The target is a DsrE/DsrF-like family protein from Litorivicinus lipolyticus. Its binding site spans helices, strands and loops, with exposed nonpolar side chains set among charged ones. The binder is a nanobody, and both chains are numbered sequentially, without an antibody numbering scheme.

Target sequence: MVPLQAPSFTQLSNHNFDELSALLMRADDLARASNFSPVEPVTFVLHGDEINLFKRANYGVNQSLVDLAARLDAFKVIDVRVCETWLRDNQVAVTDLPPFVELVPFGPSFQAGLARSGAIPF

Starting nanobody: QVQLVETGGGLVQAGGSLRLSCAASGNIYGIIYMGWYRQAPGKQRELVAAIFDSGSTFYADSVQGRFTISRDNAKNAVYLQMNSLTPEDTAVYFCNALLESPNPYRRSYDYWGQGTQVTVSS

Predicted structure:
């Protein structure tokens, strides 16, 4: 089990429900081990069709994943960033997504910036 | 301008109970989450309990079964019923809220109360 010690980020991948849930559960396990003490959050950089998992319209099907992400974001365990370019290209408004997600202009550039600043893959 | 005001702290004997209250006032666009953290002298602030707009709740392991969080949506208030208190529960208790923002580039903001002291004598 990897402790939450250094800044980290999720790699750009078109995660399915199970893959993204596993990443969230891993972050949750690490946070529980530290009793939710202040730590550097894991940055979840979402780009591509995986963003659809978070749409409000899909909540009934994806409730367990979205509720876990909401809790982890609220407790500063994760930081969820969504690619604005993808949203625009797919005609998705930011208001179609839960209020805990925040936009970045372009997911790949944002992730590259995290890596250059020393963050490591989660 | 949003303010969180805690009430209900005080001195209580071990085995006793207290009920903390926190009310959010000001121009509230929406509430994502409200909850309680605590900080004992010389220790890091730690999560105690939280309640989300979905109604789901979360408790730290150390308080599970003894503390109950609840919410009054009409008053934008959250309550923490603390039973079976022990000296280890002595801390400053802080109300915390994650509130929605109409700003599309900053979709939520954290707010913190000033804290209320809970002291459990043996």
């Amino acid at each position: 089990m990897v402790p939450l010690q250094a800044p980290s980020f999720t790699q750009l991948s078109n995660h399915n429900f199970d893959e993204l849930s596993a990443l969230l559960m891993r972050a949750d396990d690490l946070a529980r081990a530290s009793n939710f003490s202040p730590v550097e959050p894991v940055t979840f950089v979402l780009h591509g069709d995986e963003i659809n998992l978070f749409k409000r319209a899909n909540y009934g099907v994806n409730q367990s994943l979205v509720d876990l992400a909401a809790r982890l974001d609220a407790f500063k365990v994760i930081d969820v960033r969504v690619c604005e370019t993808w949203l625009r290209d797919n005609q998705v408004a930011v208001t179609d997504l839960p209020p805990f997600v925040e936009l970045v202009p372009f997911g790949p550039s944002f992730q590259a910036g995290l890596a250059r600043s020393g963050a490591i893959p989660f | 301008q949003v303010q969180l005001v805690e009430t209900g702290g005080g001195l209580v004997q071990a085995g006793g109970s207290l009920r903390l209250s926190c009310a959010a006032s000001g121009n509230i666009y929406g509430i994502i989450y409200m909850g309680w953290y605590r900080q004992a002298p010389g220790k890091q602030r730690e999560l105690v309990a939280a309640i989300f707009d979905s109604g789901s709740t979360f408790y730290a392991d150390s308080v599970q079964g003894r503390f109950t969080i609840s919410r009054d949506n009409a008053k934008n208030a959250v309550y923490l019923q603390m039973n079976s208190l022990t000296p280890e529960d002595t801390a400053v208790y802080f109300c915390n809220a994650l509130l929605e923002s109409p700003n599309p580039y900053r979709r939520s903001y954290d707010y913190w109360g000033q804290g209320t002291q809970v002291t459990v004598s043996s």

All structures and binding outcomes here are computed predictions, and none has been checked by experiment.

In the starting model, nanobody residues Tyr33, Leu47, Ala50, Phe52 and Phe58 gather around target Phe75. Nanobody Ile32, Glu100 and Arg107 meet a target loop at Pro99, while Asp110 of the nanobody forms a salt bridge with target Lys76. Each variant is compared with the template, meaning the best design so far.

Predicted affinity after mutating glutamate 100 to lysine turns out higher. This CDR3 glutamate rests against target Pro99, whereas the lysine has no settled partner in this model. The new contacts appear in the framework: nanobody Tyr37 meets target Pro38, Gln44 packs against target Ser37, and Leu47 forms a backbone hydrogen bond with target Asn35. The charge reversal may help the nanobody settle differently, but the local contacts do not explain the gain. Lys100 enters the template.

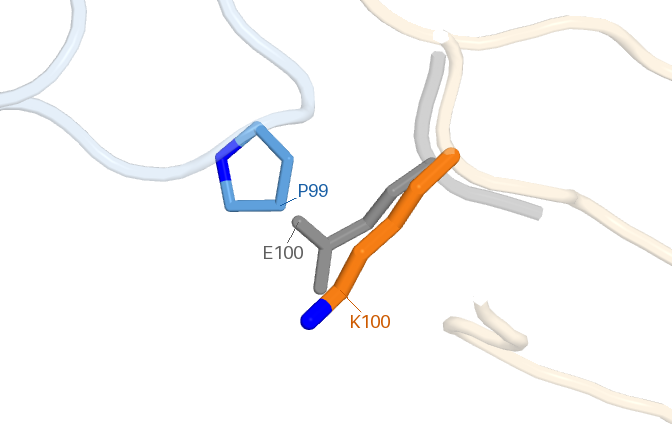
Glutamate 100 to lysine is shown near target Pro99, with the old side chain gray, the new one orange and the target blue. Each close-up shows one of several predicted models, with close polar atoms joined by dashes; the discussion ignores those that don't recur across predictions.

With phenylalanine 58 changed to proline, predicted binding falls sharply. The CDR2 phenylalanine lies against target Phe36, Arg71 and Phe75, and the variant cannot be placed reliably on the target. Proline removes the aromatic surface and restricts the backbone, and either change could account for the loss.

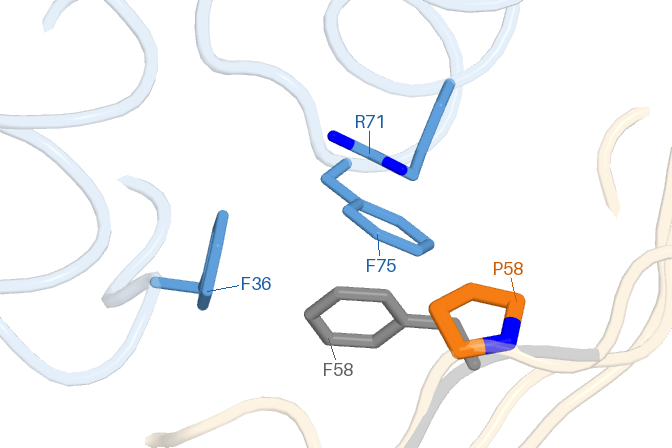
Phenylalanine 58 to proline is overlaid on the template's pose beside target Phe36, Arg71 and Phe75.

Under the mutation of arginine 107 to methionine, modelled binding is severely impaired. This CDR3 arginine packs against target Val94 and Pro99 and hydrogen bonds to the target backbone at Val94, Leu97 and Pro98, despite the like charge of target Arg56 nearby. Methionine is long and flexible but cannot donate those bonds, which may be why no convincing complex emerges.

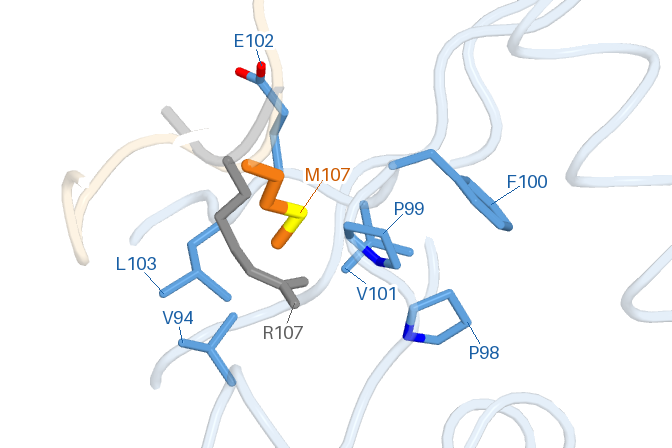
Arginine 107 to methionine is overlaid on the template's pose near target Val94 and Pro98 through Leu103.

For the variant combining phenylalanine 52 to asparagine with arginine 107 to tryptophan, the prediction is a large loss. In the template, CDR2 Phe52 covers target Arg71, Ala74 and Phe75, a surface that a small, polar asparagine would probably fit poorly. Tryptophan, meanwhile, replaces arginine's array of hydrogen bond donors with a bulky ring. The variant has no dependable binding geometry, and the two effects cannot be separated.

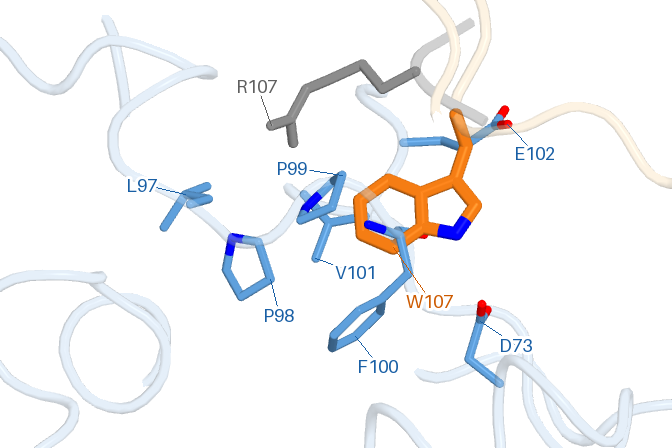
Arginine 107 to tryptophan is overlaid on the template's pose near target Asp73 and Leu97 through Glu102.

Mutating tyrosine 105 to histidine is expected to leave binding about the same. The CDR3 tyrosine packs against target Leu103, while histidine only grazes target Glu84, Glu102 and Leu103. A salt bridge between nanobody Arg106 and target Glu102 also disappears, suggesting that neither it nor the tyrosine ring is essential. The template keeps its tyrosine.

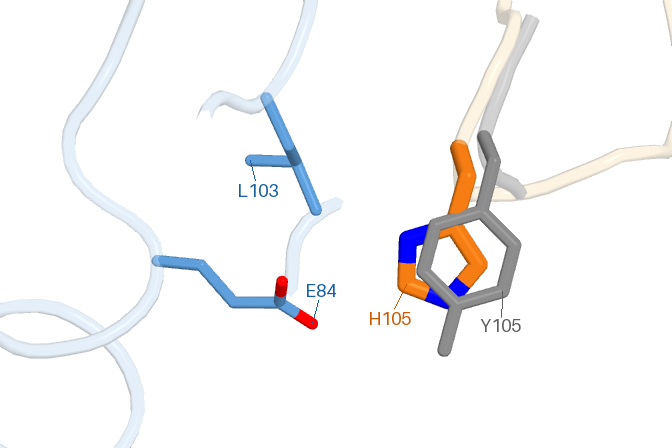
Tyrosine 105 to histidine is shown with target Glu84 and Leu103.

The mutation of arginine 107 to lysine leaves predicted affinity badly compromised, with no trustworthy placement of the nanobody. Lysine preserves the positive charge, so charge alone appears insufficient. Arginine's flat guanidinium group can reach several backbone carbonyls of the target at once, in an arrangement that lysine's compact amino group probably cannot reproduce.

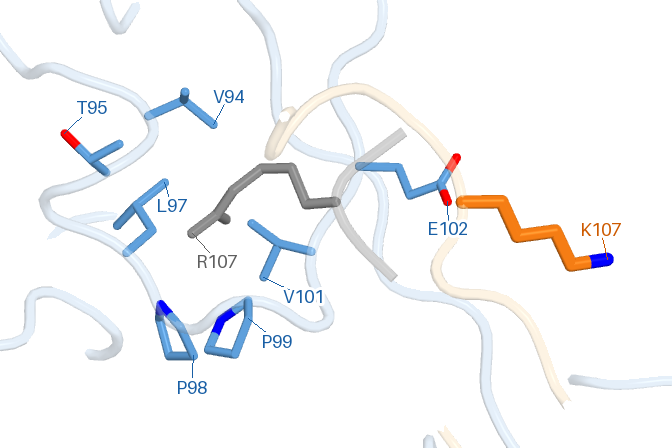
Arginine 107 to lysine is overlaid on the template's pose near target Val94, Leu97, Pro98 and Pro99.

Computed affinity after changing phenylalanine 58 to valine turns out much lower. Valine still touches target Phe75 but no longer reaches target Phe36 or Arg71. Nanobody Gln44 also loses its packing against target Ser37, as does Trp112 against target Lys76. Together with the proline result, this suggests that position 58 needs the reach of a large ring as well as nonpolar character.

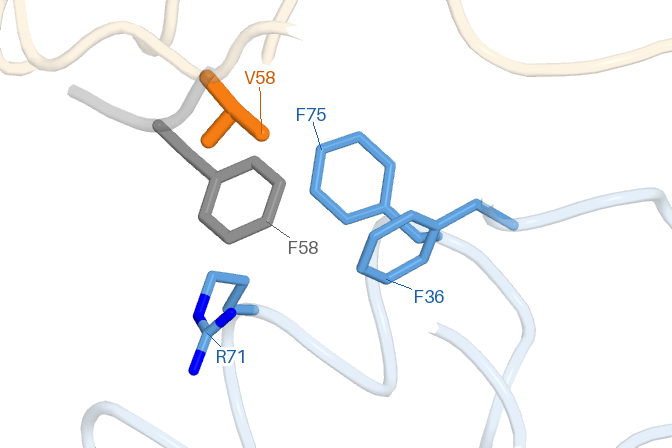
Phenylalanine 58 to valine is shown with target Phe36, Arg71 and Phe75.

With arginine 107 mutated to valine, predicted binding drops steeply, and the model finds no reliable complex. A short, branched hydrocarbon offers neither the arginine's reach nor its hydrogen bonds to the target backbone, which plausibly explains the result.

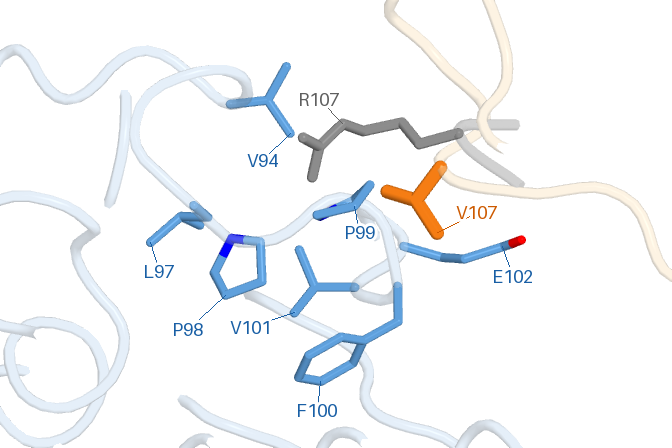
Arginine 107 to valine is overlaid on the template's pose near target Val94 and Leu97 through Glu102.

Under the paired mutations of arginine 106 to serine and arginine 107 to lysine, modelled binding is greatly impaired. Serine cannot keep the salt bridge from CDR3 to target Glu102, and the variant's position on the target is uncertain. Because lysine 107 alone already causes a large loss, the pair says little about position 106.

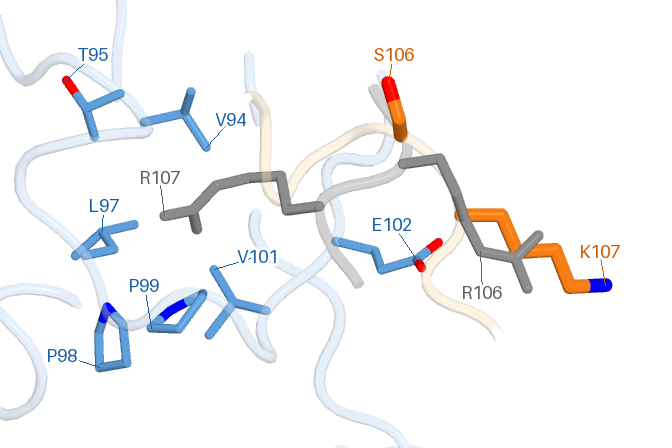
Arginine 106 to serine and arginine 107 to lysine are overlaid on the template's pose near target Val94, Pro99 and Glu102.

For tyrosine 33 to glycine together with serine 108 to tyrosine, the computed result is a heavy loss, with no well-defined complex. In the template, CDR1 Tyr33 lies on target Ala74 and Phe75, while CDR3 Ser108 just brushes target Glu102. Glycine removes a packing side chain and the new tyrosine may crowd the interface, so either or both could be responsible.

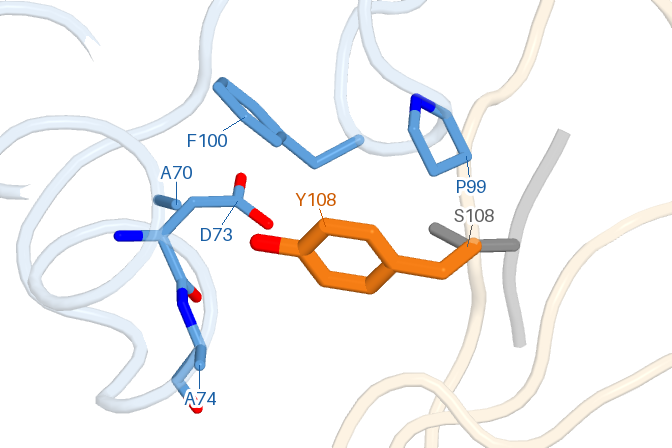
Serine 108 to tyrosine is overlaid on the template's pose near target Ala70, Asp73, Ala74, Pro99 and Phe100.

Mutating glycine 30 to isoleucine along with tyrosine 105 to arginine is expected to improve binding. In CDR1, isoleucine packs against target Pro99, where glycine has no lasting contact. In CDR3, arginine retains the contact with target Leu103, adds one with target Pro105 and forms a salt bridge with target Glu84. Its hydrocarbon stem and charged tip seem well matched to a nonpolar patch with an acidic edge.

The nanobody also shifts on the target. Its Ile32 gains target Phe100, its Phe52 gains target Ala70, and its Asp53 forms a salt bridge with target Arg56. In exchange, nanobody Tyr33, Tyr37 and Gln44 lose their packing against target Phe75, Pro38 and Ser37, respectively. Neither mutation can be credited alone, and both enter the template.

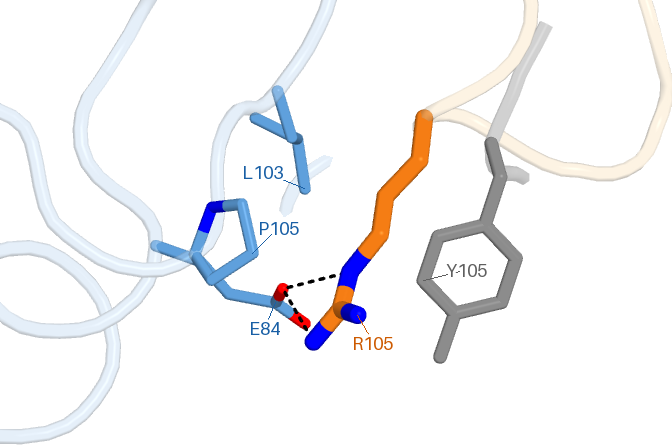
Tyrosine 105 to arginine is shown with target Glu84, Leu103 and Pro105.

The mutation of aspartate 110 to glutamate leaves predicted affinity essentially unaltered. Either acid at this CDR3 position pairs with target Lys76, whose flexibility presumably accommodates the extra length. A new contact between nanobody Ser56 and target Asp67 brings no clear benefit, and the template retains aspartate.

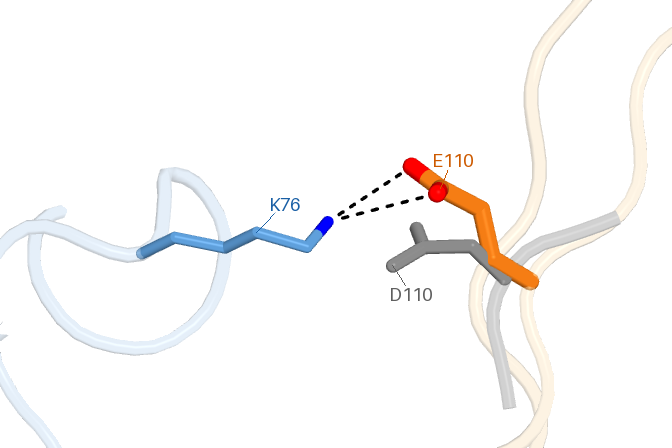
Aspartate 110 to glutamate is shown with target Lys76.

Modelled affinity after mutating aspartate 53 to leucine turns out lower. Leucine preserves this CDR2 position's packing against target Pro99 but gives up the salt bridge to target Arg56. Nanobody Phe52 and Ser54 also lose their packing against target Ala70 and Tyr59, respectively, so the charge pair may help hold the surrounding loop in place.

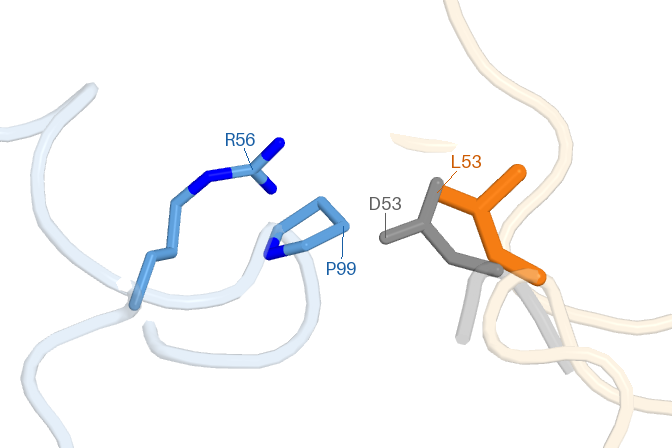
Aspartate 53 to leucine is shown with target Arg56 and Pro99.

With leucine 98 changed to glycine, predicted binding rises. This CDR3 leucine only skims target Ala74 and Lys76, and glycine makes no persistent contact, so direct interactions do not explain the gain. Extra room or backbone freedom may let the loop sit more comfortably. Gly98 joins the template.

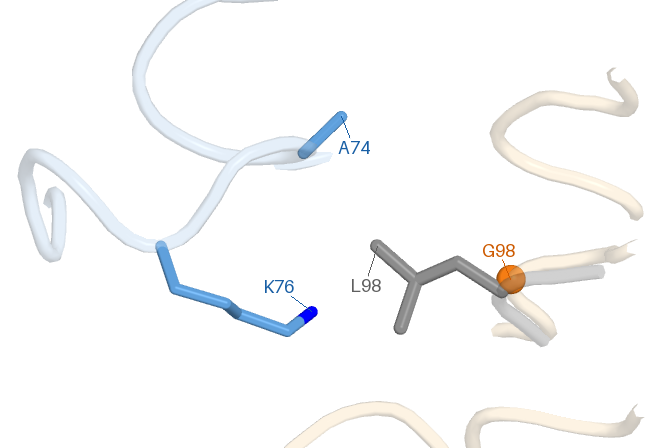
Leucine 98 to glycine is shown with target Ala74 and Lys76.

Under the mutation of aspartate 110 to glycine, computed binding is impaired. The salt bridge to target Lys76 vanishes and nothing replaces it. Since glutamate is tolerated here, the negative charge seems to matter more than the exact length of the side chain.

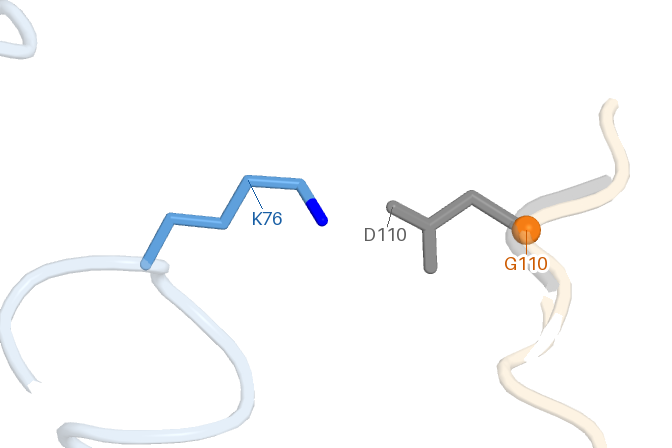
Aspartate 110 to glycine is shown with target Lys76.

For arginine 107 to tyrosine, the prediction is a large loss relative to the template. By this stage the arginine has different partners: it forms a salt bridge with target Asp79 and packs against target Glu102, close to the like charge of target Arg81. Neutral tyrosine cannot supply that bridge, which may be why the variant has no credible bound position.

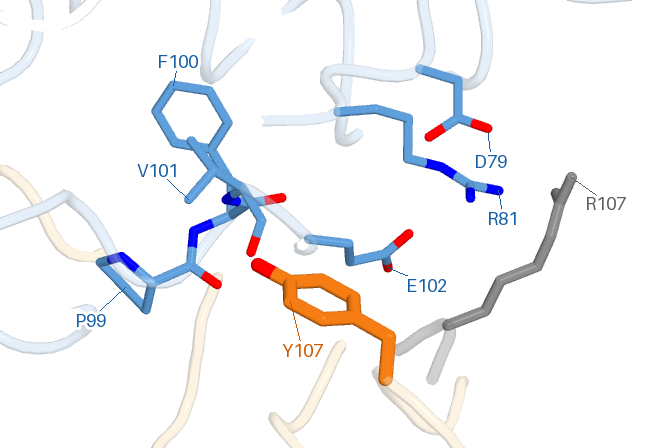
Arginine 107 to tyrosine is overlaid on the template's pose near target Asp79, Arg81 and Glu102.

Mutating aspartate 53 to leucine, now in the template carrying Gly98, is again expected to weaken binding. Contact with target Pro99 survives, but the bridge to target Arg56 does not. Nanobody Phe52 leaves target Ala70, and Ser54 loses both its hydrogen bond and its packing with target Tyr59. A new hydrogen bond from nanobody Tyr33 to the backbone of target Ala74 apparently fails to compensate.

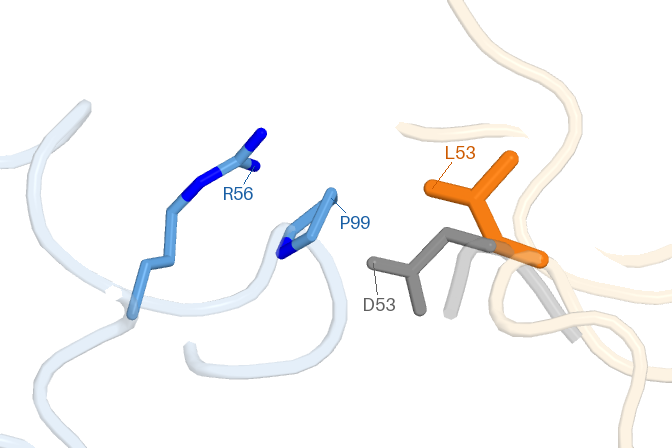
Aspartate 53 to leucine is shown beside target Arg56 and Pro99.

The mutation of arginine 106 to tyrosine leaves predicted affinity about level. In this template the CDR3 arginine makes only glancing contact with target Glu102, and tyrosine does the same. The side chain therefore seems to contribute little, and the template is unchanged.

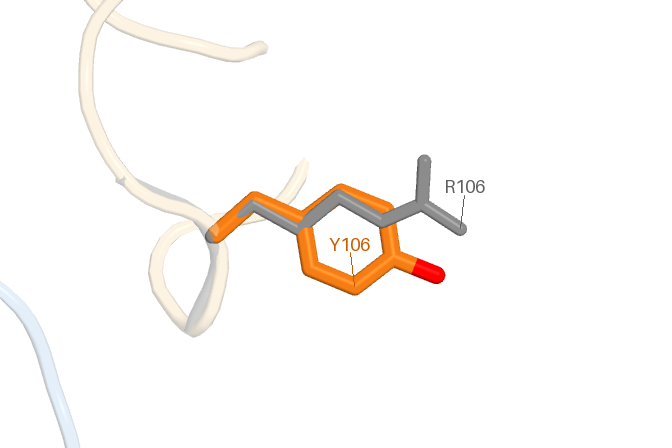
Arginine 106 to tyrosine is shown with no target residue close enough to be drawn.

The best design overall carries glycine 30 to isoleucine, leucine 98 to glycine, glutamate 100 to lysine and tyrosine 105 to arginine. It is predicted to bind far better than the starting nanobody, and its interface is modelled with confidence.

Final nanobody: QVQLVETGGGLVQAGGSLRLSCAASGNIYIIIYMGWYRQAPGKQRELVAAIFDSGSTFYADSVQGRFTISRDNAKNAVYLQMNSLTPEDTAVYFCNAGLKSPNPRRRSYDYWGQGTQVTVSS

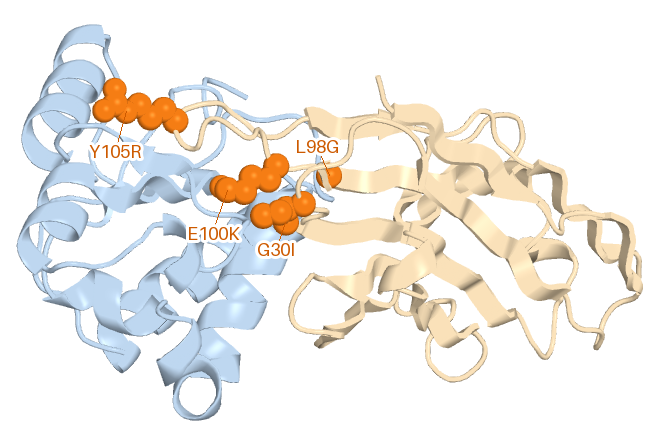
The final complex is shown with the target pale blue, the nanobody pale orange and the side chains that differ from the start as orange spheres.

Against this target, the predictions favor a nonpolar core bordered by complementary charges. Nanobody Phe52 and Phe58 lay aromatic rings against target Arg71 and Phe75, with Tyr33 and Leu47 alongside, while nanobody Ile30 and Ile32 cover target Pro99. The case for a large ring is clearest at position 58, since positions 33 and 52 are changed only in double mutants.

Around that core, the models favor acids at nanobody positions 53 and 110, facing target Arg56 and Lys76, and arginine at 107, which ends up paired with target Asp79. Arginine at 105 reaches target Glu84, although its benefit is seen only together with isoleucine at 30. Lysine is preferred to glutamate at 100, where it ultimately hydrogen bonds to the target backbone at Pro99 and Val101, and glycine is preferred to leucine at 98. Position 106 accepts either arginine or tyrosine. The changes predicted to cost binding are shrinking nanobody Phe58, removing either acid and replacing Arg107, for which even lysine is a poor substitute.